Nanobody design against an ApeI dehydratase-like protein

The target is an ApeI dehydratase-like domain-containing protein from Gammaproteobacteria, and the binder is a nanobody.

Target sequence: MNPAAHATVLRIAANHPSLPGHFPGQPIVPGVVLIDCVLQEAERWLQRPVHVLALPNAKFTAPLLPDQAAELQLKLDADELRFTLSRDGAALAQGLFRIAPMGNAAA

Starting nanobody: QVQLVESGGGLVQPGRSLRLSCAASGYTYDILFMAWYRQAPGKQRELVASIIGGRPSYYADSVKGRFTISRDNGKNTVYLQMNSLKPEDTAVYYCNVESENYWGQGTQVTVSS

The two are predicted to dock like this:
């Protein structure tokens, strides 16, 4: 059975409310903000709330700056939601969420 | 090596409050996911509350409005404030941080007259 998959473009504006606005010269998107955005895109894609039960791994290999576009890939297989974030062919982040089985939720 | 230590459980009367603490040690990086689970005798472990990233905290329906999860970012400590306790809240409470494989010993909460 092929897992469901989704691809989209992710961009976090420099004026995003969660970005730390008082560290001049170091304007990178924190991992917390990236995770929030990834989960928001997953909920939009799946058309249902996503409740995270565990985060077995997450790896951030390169920074994303505000206003830069990144390619987000999402894959759902049973209760495993995987993401990969890349830019210009280079990996920025990847990880796995275990999510609540909202399996009987509105089909 | 990650270690989780839960504390704050006890025997309390219905309607009272308890505050659980979980100290996480052995981490060298920011923790993105923190959660409280509970397990009553003969039942499966269930998620009670969790924090992931900067998202609003998640709560199981049975505890919404009564329990509050919070964290101390500087100390890798997660808390569970439990108000208006009911006999059905009786369980061993466990914290979990970012890995299905790291669980503490748990802390017993007993709500009884």
């Amino acid at each position: 059975m092929n897992p469901a998959a989704h691809a989209t473009v992710l961009r976090i504006a420099a004026n995003h409310p969660s970005l730390p606005g008082h560290f001049p010269g170091q304007p990178i998107v924190p991992g917390v903000v990236l995770i929030d955005c990834v989960l928001q895109e997953a909920e939009r894609w799946l058309q249902r709330p996503v409740h995270v039960l565990a985060l077995p791994n997450a790896k951030f290999t390169a920074p994303l700056l505000p206003d830069q576009a990144a390619e987000l890939q999402l894959k759902l297989d049973a209760d495993e939601l995987r993401f990969t974030l890349s830019r210009d062919g280079a990996a920025l982040a990847q990880g796995l969420f275990r999510i609540a089985p909202m399996g009987n939720a509105a089909a | 090596q990650v270690q989780l230590v839960e504390s704050g459980g006890g025997l309390v009367q219905p309607g009272r409050s308890l505050r659980l603490s979980c100290a996480a040690s052995g981490y060298t990086y920011d923790i993105l996911f923190m959660a409280w689970y509970r397990q009553a005798p003969g039942k499966q472990r269930e998620l009670v509350a969790s924090i992931i990233g900067g998202r609003p905290s998640y709560y199981a329906d049975s505890v919404k409005g009564r329990f509050t999860i919070s964290r101390d970012n500087g100390k890798n400590t997660v808390y569970l404030q439990m108000n208006s306790l009911k006999p059905e809240d009786t369980a061993v409470y466990y914290c979990n941080v970012e890995s299905e494989n790291y669980w503490g010993q748990g802390t017993q909460v007993t709500v009884s007259s």

The site spans a helical stretch of the target from Gly31 to Glu43, a loop from Val50 to Pro56, and the strand residues Phe60 and Phe97. Numbering is sequential along each chain and follows no antibody scheme. All structures and outcomes here are computed, and none has been measured. Each step makes one or more swaps in the parent, the best nanobody so far, and is compared with it.

Step 1. The Ile52Tyr variant shows much poorer predicted binding. In the parent, this CDR2 isoleucine sits against a hydrophobic patch formed by target Ile35, Leu39, Val52 and Phe97. With tyrosine, the complex cannot be placed reliably. The large ring and its hydroxyl probably fit the patch badly, and Ile52 stays.

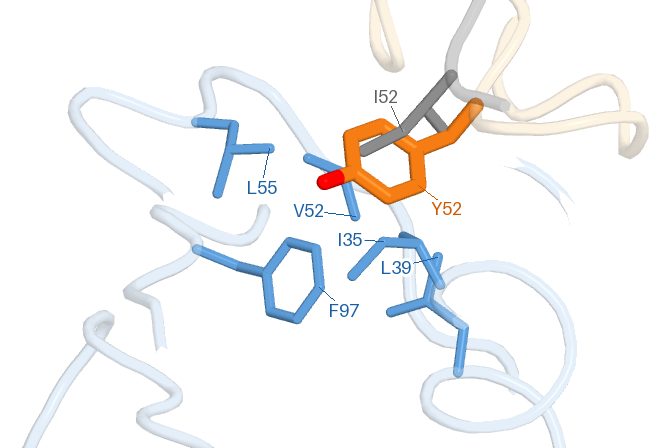
Ile52Tyr beside target Ile35, Leu39, Val52 and Phe97, with the old side chain gray, the new one orange and target residues blue. In every panel, a dashed line is a polar contact in that particular model; the text goes by what most predictions agree on, which may be fewer bonds.

Step 2. With Ile52Leu/Gly54His, the nanobody is predicted to bind worse. The parent's Gly54, also in CDR2, hydrogen-bonds through its backbone to target Asp36. The variant has no dependable pose, so the fate of that bond and of the packing at 52 is unclear. Either swap could be responsible, and neither is kept.

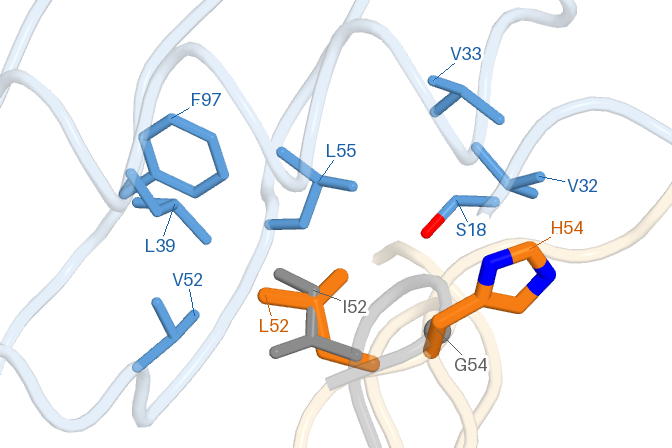
Ile52Leu/Gly54His with target Ser18, Val32, Leu39, Val52 and Phe97.

Step 3. Set against the parent, Gly53Asp is judged far worse in predicted binding. CDR2 Gly53 only grazes target Val32 and Asp36, and the variant's position is uncertain. Aspartate may bring like charges together at Asp36, or strain a loop that needs glycine's flexibility. Gly53 remains.

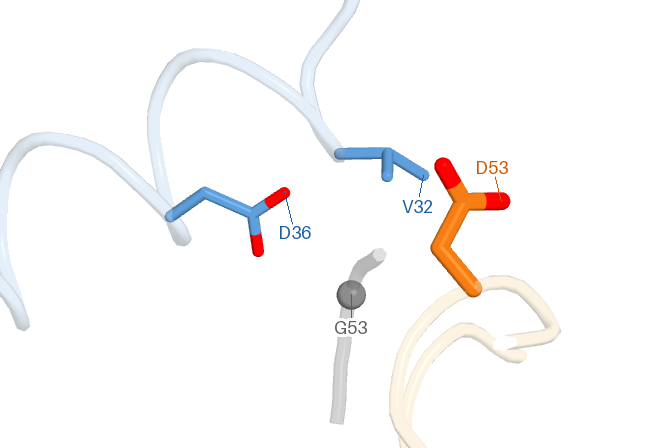
Gly53Asp laid onto the parent's pose, near target Val32 and Asp36.

Step 4. In the Ile52Leu variant, modelled recognition of the target is poorer. No trustworthy pose emerges, and this swap alone is enough to give a decline like that of step 2. Leucine matches isoleucine in size and hydrophobicity but branches one carbon farther out, which suggests that the target's patch is sensitive to shape. The parent stands.

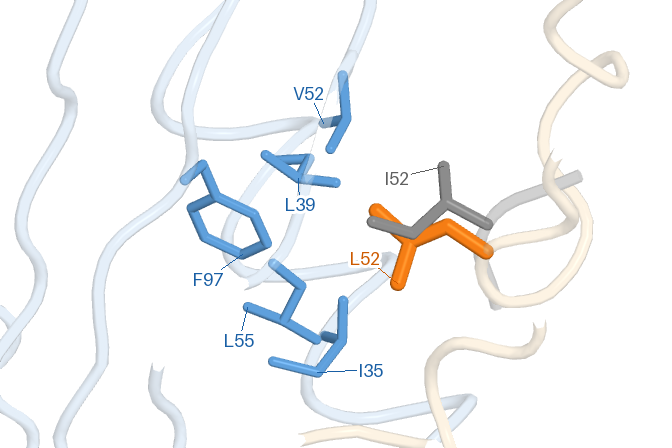
Ile52Leu with target Ile35, Leu39, Val52, Leu55 and Phe97.

Step 5. The change is Ile52Met/Glu100Ala, and the predicted verdict is strongly destabilizing for binding. Flexible methionine replaces the branched side chain on the hydrophobic patch, while alanine removes the CDR3 carboxylate that forms a salt bridge with target Arg98. The pose is unreliable and the two effects cannot be separated. Both swaps are dropped.

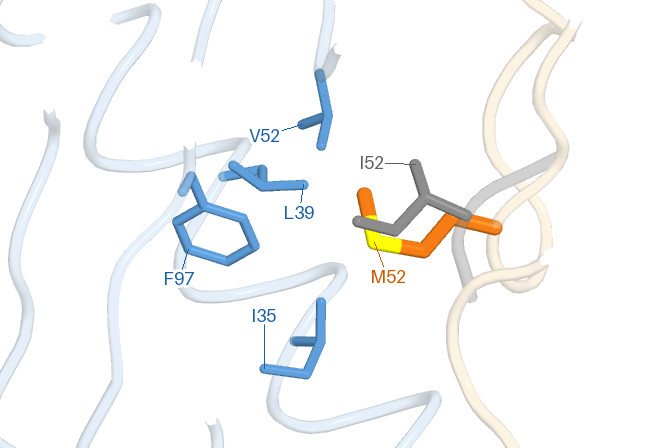
Ile52Met with target Ile35, Leu39, Val52 and Phe97.

Step 6. Ser99Gly is expected to raise affinity greatly. CDR3 Ser99 makes only faint contact with target Leu55, whereas Gly99 forms a backbone-to-backbone hydrogen bond with it. Binder Glu98 now rests against Leu55 too, and the salt bridge from binder Glu100 to target Arg98 disappears. Glycine probably lets CDR3 settle closer to the target loop, a fit that seems worth more than the lost charge pair. This variant becomes the parent.

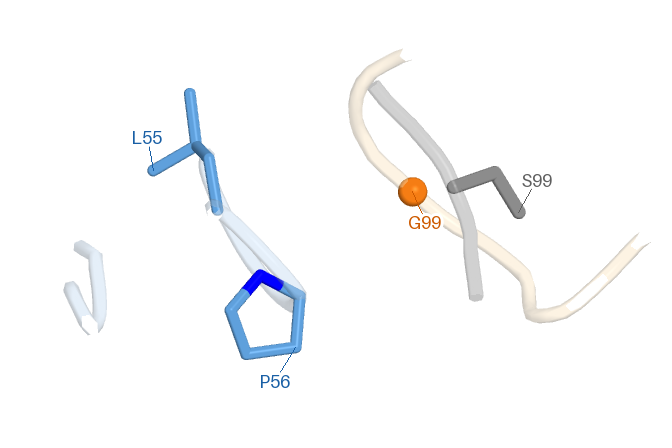
Ser99Gly beside target Leu55 and Pro56, with the old binder laid onto the new pose.

Step 7. The Glu98Asn variant shows much weaker predicted binding. Where Glu98 lies against target Leu55, the shorter, neutral asparagine just brushes Leu55 and Pro56. Two hydrogen bonds to the target backbone also go: binder Gly99 to Leu55, and framework Tyr37 to Leu53. Glu98 therefore seems to support the fit beyond its own contact, and it stays.

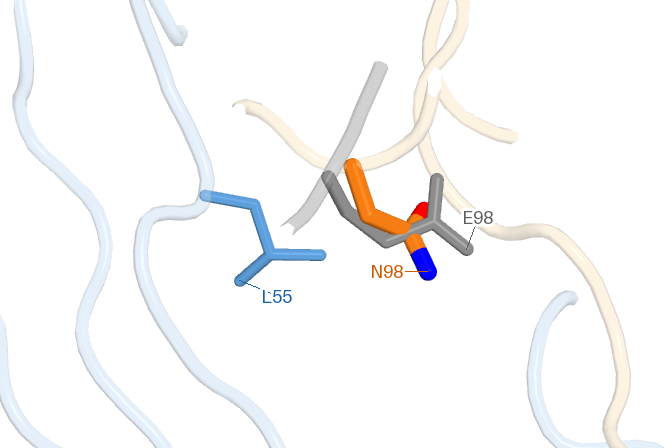
Glu98Asn next to target Leu55.

Step 8. With Glu98Met, the nanobody is predicted to bind far worse. Methionine might seem a natural partner for target Leu55, yet the complex has no reliable pose. Length and hydrophobicity are apparently not enough, and glutamate's carboxylate may matter in a way the contacts do not reveal. The swap is discarded.

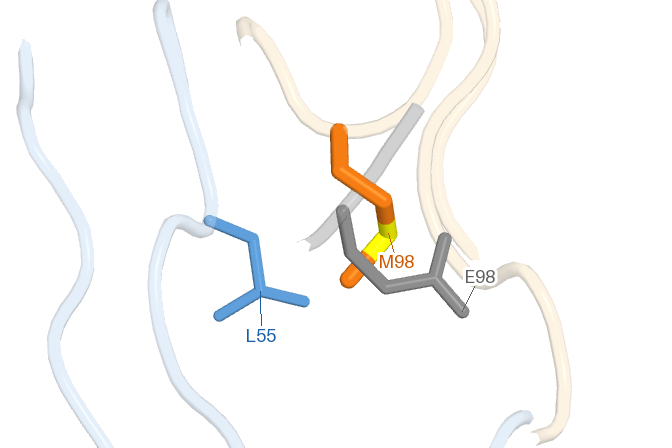
Glu98Met next to target Leu55.

Step 9. Compared with the parent, Ser50Phe is rated far worse in modelled binding. CDR2 Ser50 hydrogen-bonds to the backbone of target Val52. Phenylalanine has no hydroxyl for that bond and probably crowds the target loop, although the pose is too uncertain to confirm this. Ser50 is retained.

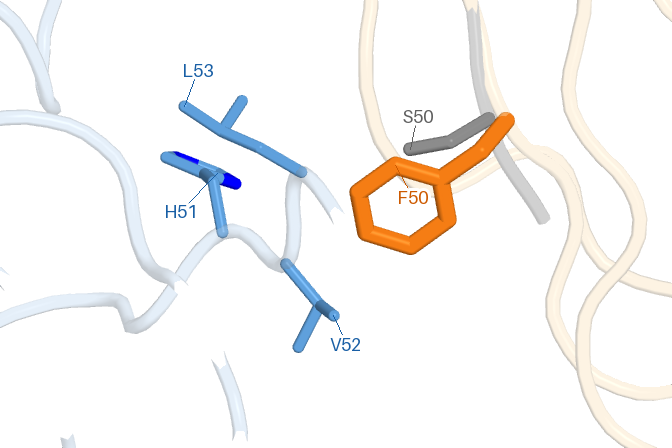
Ser50Phe laid onto the parent's pose, near target His51, Val52 and Leu53.

Step 10. In the Glu98Pro variant, predicted recognition of the target is much poorer. The model finds no convincing arrangement to replace the parent's packing on target Leu55. Proline removes glutamate's reach and charge, and may also restrict the backbone just before binder Gly99. The parent is unchanged.

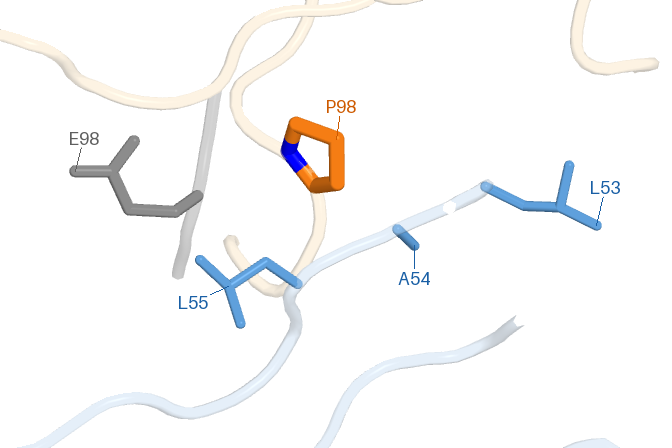
Glu98Pro laid onto the parent's pose, near target Leu53, Ala54 and Leu55.

Step 11. For Tyr58Leu, the computed verdict is a large loss of binding. CDR2 Tyr58 lies against both His51 and Leu53 of the target, while leucine keeps only His51. The broad aromatic ring probably spans two residues that the smaller side chain cannot cover together. Tyr58 stays.

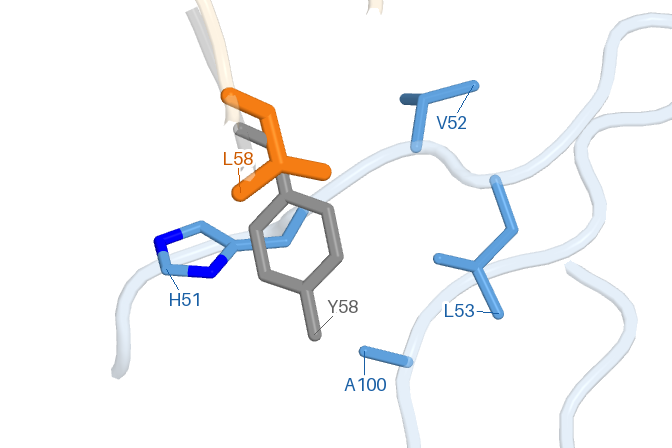
Tyr58Leu with target His51, Val52, Leu53 and Ala100.

Step 12. Ile52Val is expected to lower affinity sharply. Valine still meets target Leu39 and Val52 but loses Ile35 and Phe97, and binder Glu98 comes away from target Leu55. Valine keeps isoleucine's branching and is just one carbon smaller. Taken with the tyrosine and leucine results, this suggests that the patch needs both the reach and the shape of isoleucine, which is kept.

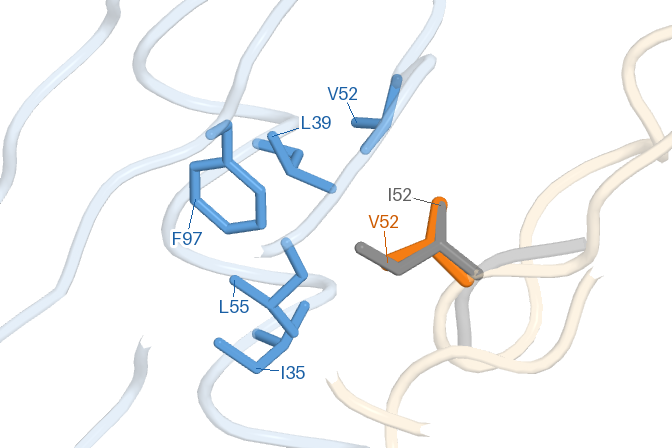
Ile52Val with target Ile35, Leu39, Val52, Leu55 and Phe97.

Step 13. The Leu32Phe variant shows far poorer computed binding. CDR1 Leu32 nestles among target Val32, Leu55 and Phe60, and with phenylalanine the pose becomes doubtful. The ring suits these hydrophobic neighbours chemically but may be too bulky or rigid for the space between them. Leu32 remains.

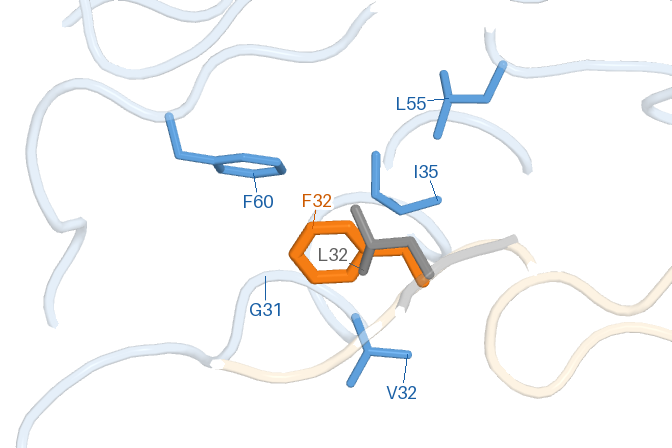
Leu32Phe with target Gly31, Val32, Ile35, Leu55 and Phe60.

Step 14. With Thr28Ile/Glu98Asp, the nanobody is predicted to bind worse. CDR1 position 28 has no consistent target contact before or after. Asp98 keeps the negative charge but, one methylene shorter, hardly reaches target Leu55. That lost packing is a plausible cause, though the paired swap prevents a firm assignment. Neither is carried forward.

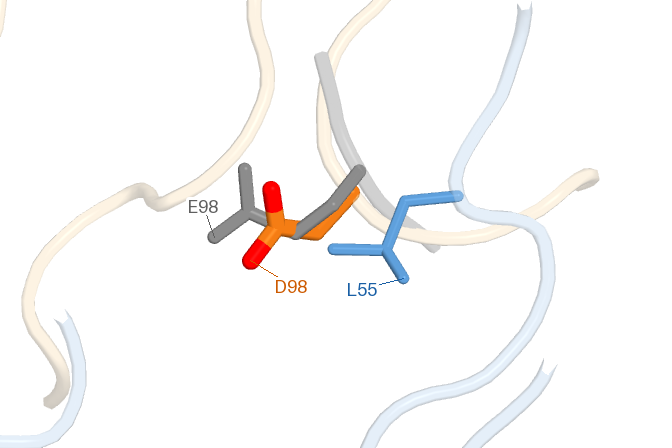
Glu98Asp next to target Leu55.

Step 15. Against the parent, Leu32Phe/Gly54Arg is judged far worse in predicted binding. Binder Phe32 contacts target Gly31, Val32 and Phe60 but misses Leu55. Arg54 gives up the backbone hydrogen bond to target Asp36 and bonds to the backbone of target Ser18 instead. Leu32Phe already fares badly alone, so arginine offers no evident rescue and its own effect is unknown. The parent stands.

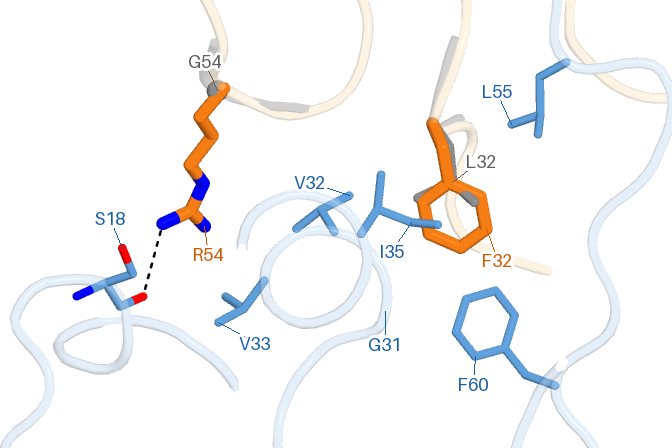
Leu32Phe/Gly54Arg with target Ser18, Gly31, Val32, Leu55 and Phe60.

Step 16. In the Phe33Met/Ser50Arg variant, modelled recognition is poorer. CDR1 Phe33 covers the target loop from Val52 to Leu55, whereas methionine holds only Leu55. Arg50 loses serine's bond to the target Val52 backbone and just skims Leu53.

The nanobody also shifts. Its Asp30 gains a hydrogen bond to the target Gly31 backbone, and its Ile52 picks up target Ala54 and Leu55 while leaving Ile35. Framework Tyr37 and Leu47 both lose target Leu53. The new contacts apparently fail to make up for the weakened grip on the loop. Neither swap can be singled out, and both are dropped.

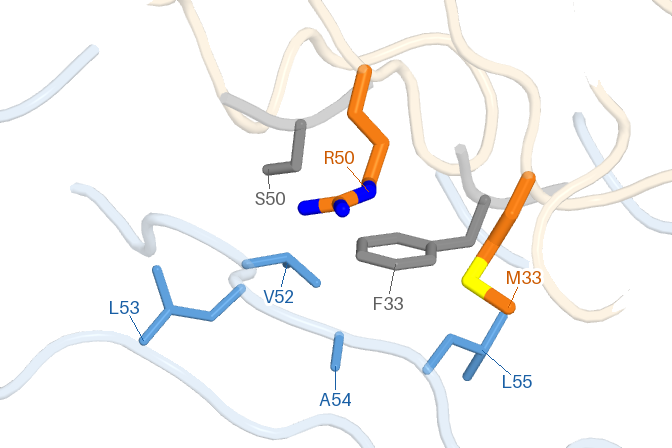
Phe33Met/Ser50Arg with target Val52, Leu53, Ala54 and Leu55.

Step 17. The change is Arg55Phe, and the predicted verdict is heavily destabilizing. CDR2 Arg55 does three jobs on the target: it leans on Leu39, forms a salt bridge with Glu43 and hydrogen-bonds to the Val50 backbone. Phenylalanine could supply only the nonpolar contact, which may explain why no reliable pose is found. Arg55 stays.

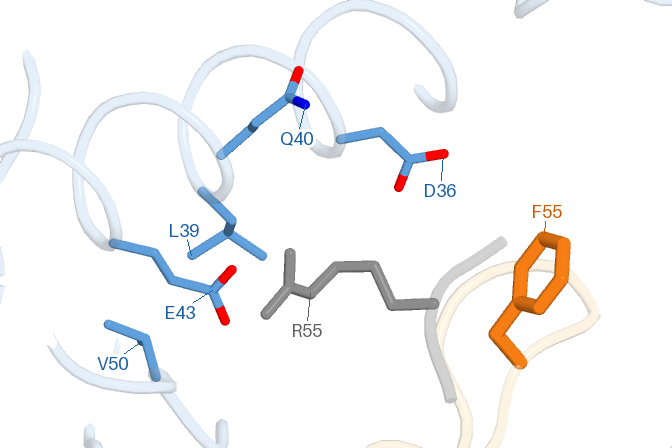
Arg55Phe laid onto the parent's pose, near target Leu39, Glu43 and Val50.

Step 18. Gly54Ser/Ser57Ala is expected to raise affinity. Ser54 preserves the backbone hydrogen bond to target Asp36 and adds a second through its side chain, a small hydroxyl being a good partner for a carboxylate. CDR2 position 57 has no lasting target contact as serine or alanine. The extra bond is a plausible source of the gain, but neither swap is tested alone. Both pass into the new parent.

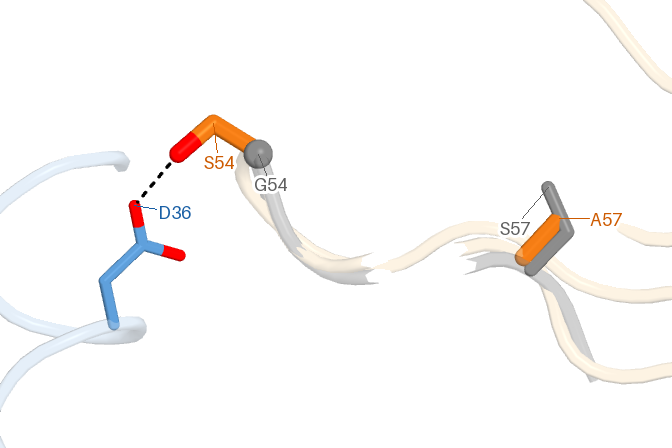
Gly54Ser/Ser57Ala with target Asp36.

Step 19. The Asp30Glu variant shows essentially unchanged predicted binding. CDR1 Asp30 has no persistent target contact, and the longer glutamate only grazes target Val32. The position seems to lie at the edge of the interface, where an extra methylene matters little. Asp30 is kept.

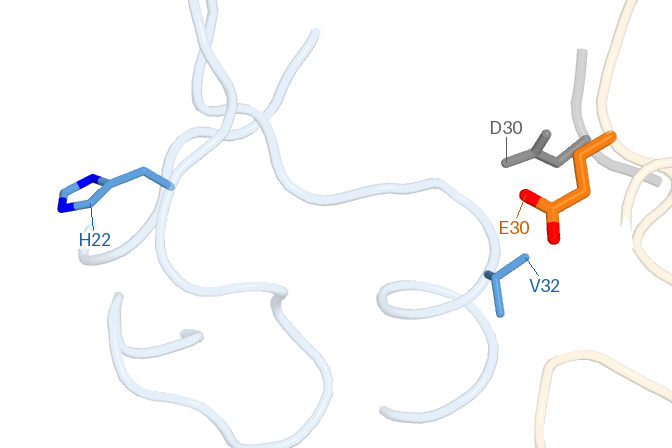
Asp30Glu near target His22 and Val32.

The best design overall comes from step 18 and carries Gly54Ser/Ser57Ala/Ser99Gly. It is predicted to bind far better than the starting nanobody, with moderate confidence in the modelled interface.

Final nanobody: QVQLVESGGGLVQPGRSLRLSCAASGYTYDILFMAWYRQAPGKQRELVASIIGSRPAYYADSVKGRFTISRDNGKNTVYLQMNSLKPEDTAVYYCNVEGENYWGQGTQVTVSS

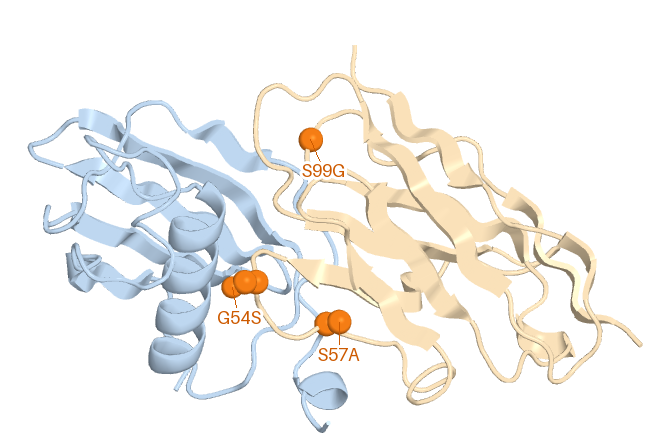
The whole final complex, with the target pale blue, the binder pale orange and the side chains that differ from the start as orange spheres.

Against this target, the predictions favor closely fitted hydrophobic side chains backed by hydrogen bonds to the target's backbone. Binder position 52 needs isoleucine for the patch of target Ile35, Leu39, Val52 and Phe97, and position 32 suits leucine against target Gly31, Val32, Leu55 and Phe60. Along the target's Val50 to Pro56 loop, the favored arrangement has binder Phe33, Leu47 and Tyr58 providing packing, while Tyr37, Ser50 and Gly99 bond to the backbone. Glycine at 99 gives the largest predicted gain, and glutamate is the best residue tried at 98. On the acidic side of the target helix, the models favor Arg55 facing Glu43 and, less certainly, a small hydrogen-bond donor such as Ser54 facing Asp36.

The predictions argue against changing the size or branching at binder position 52, putting phenylalanine at 32, 50 or 55, placing aspartate at 53, trading the ring at 58 for leucine, or shortening or neutralizing Glu98. They give little reason to protect the salt bridge to target Arg98 at the expense of a close backbone fit between CDR3 and target Leu55.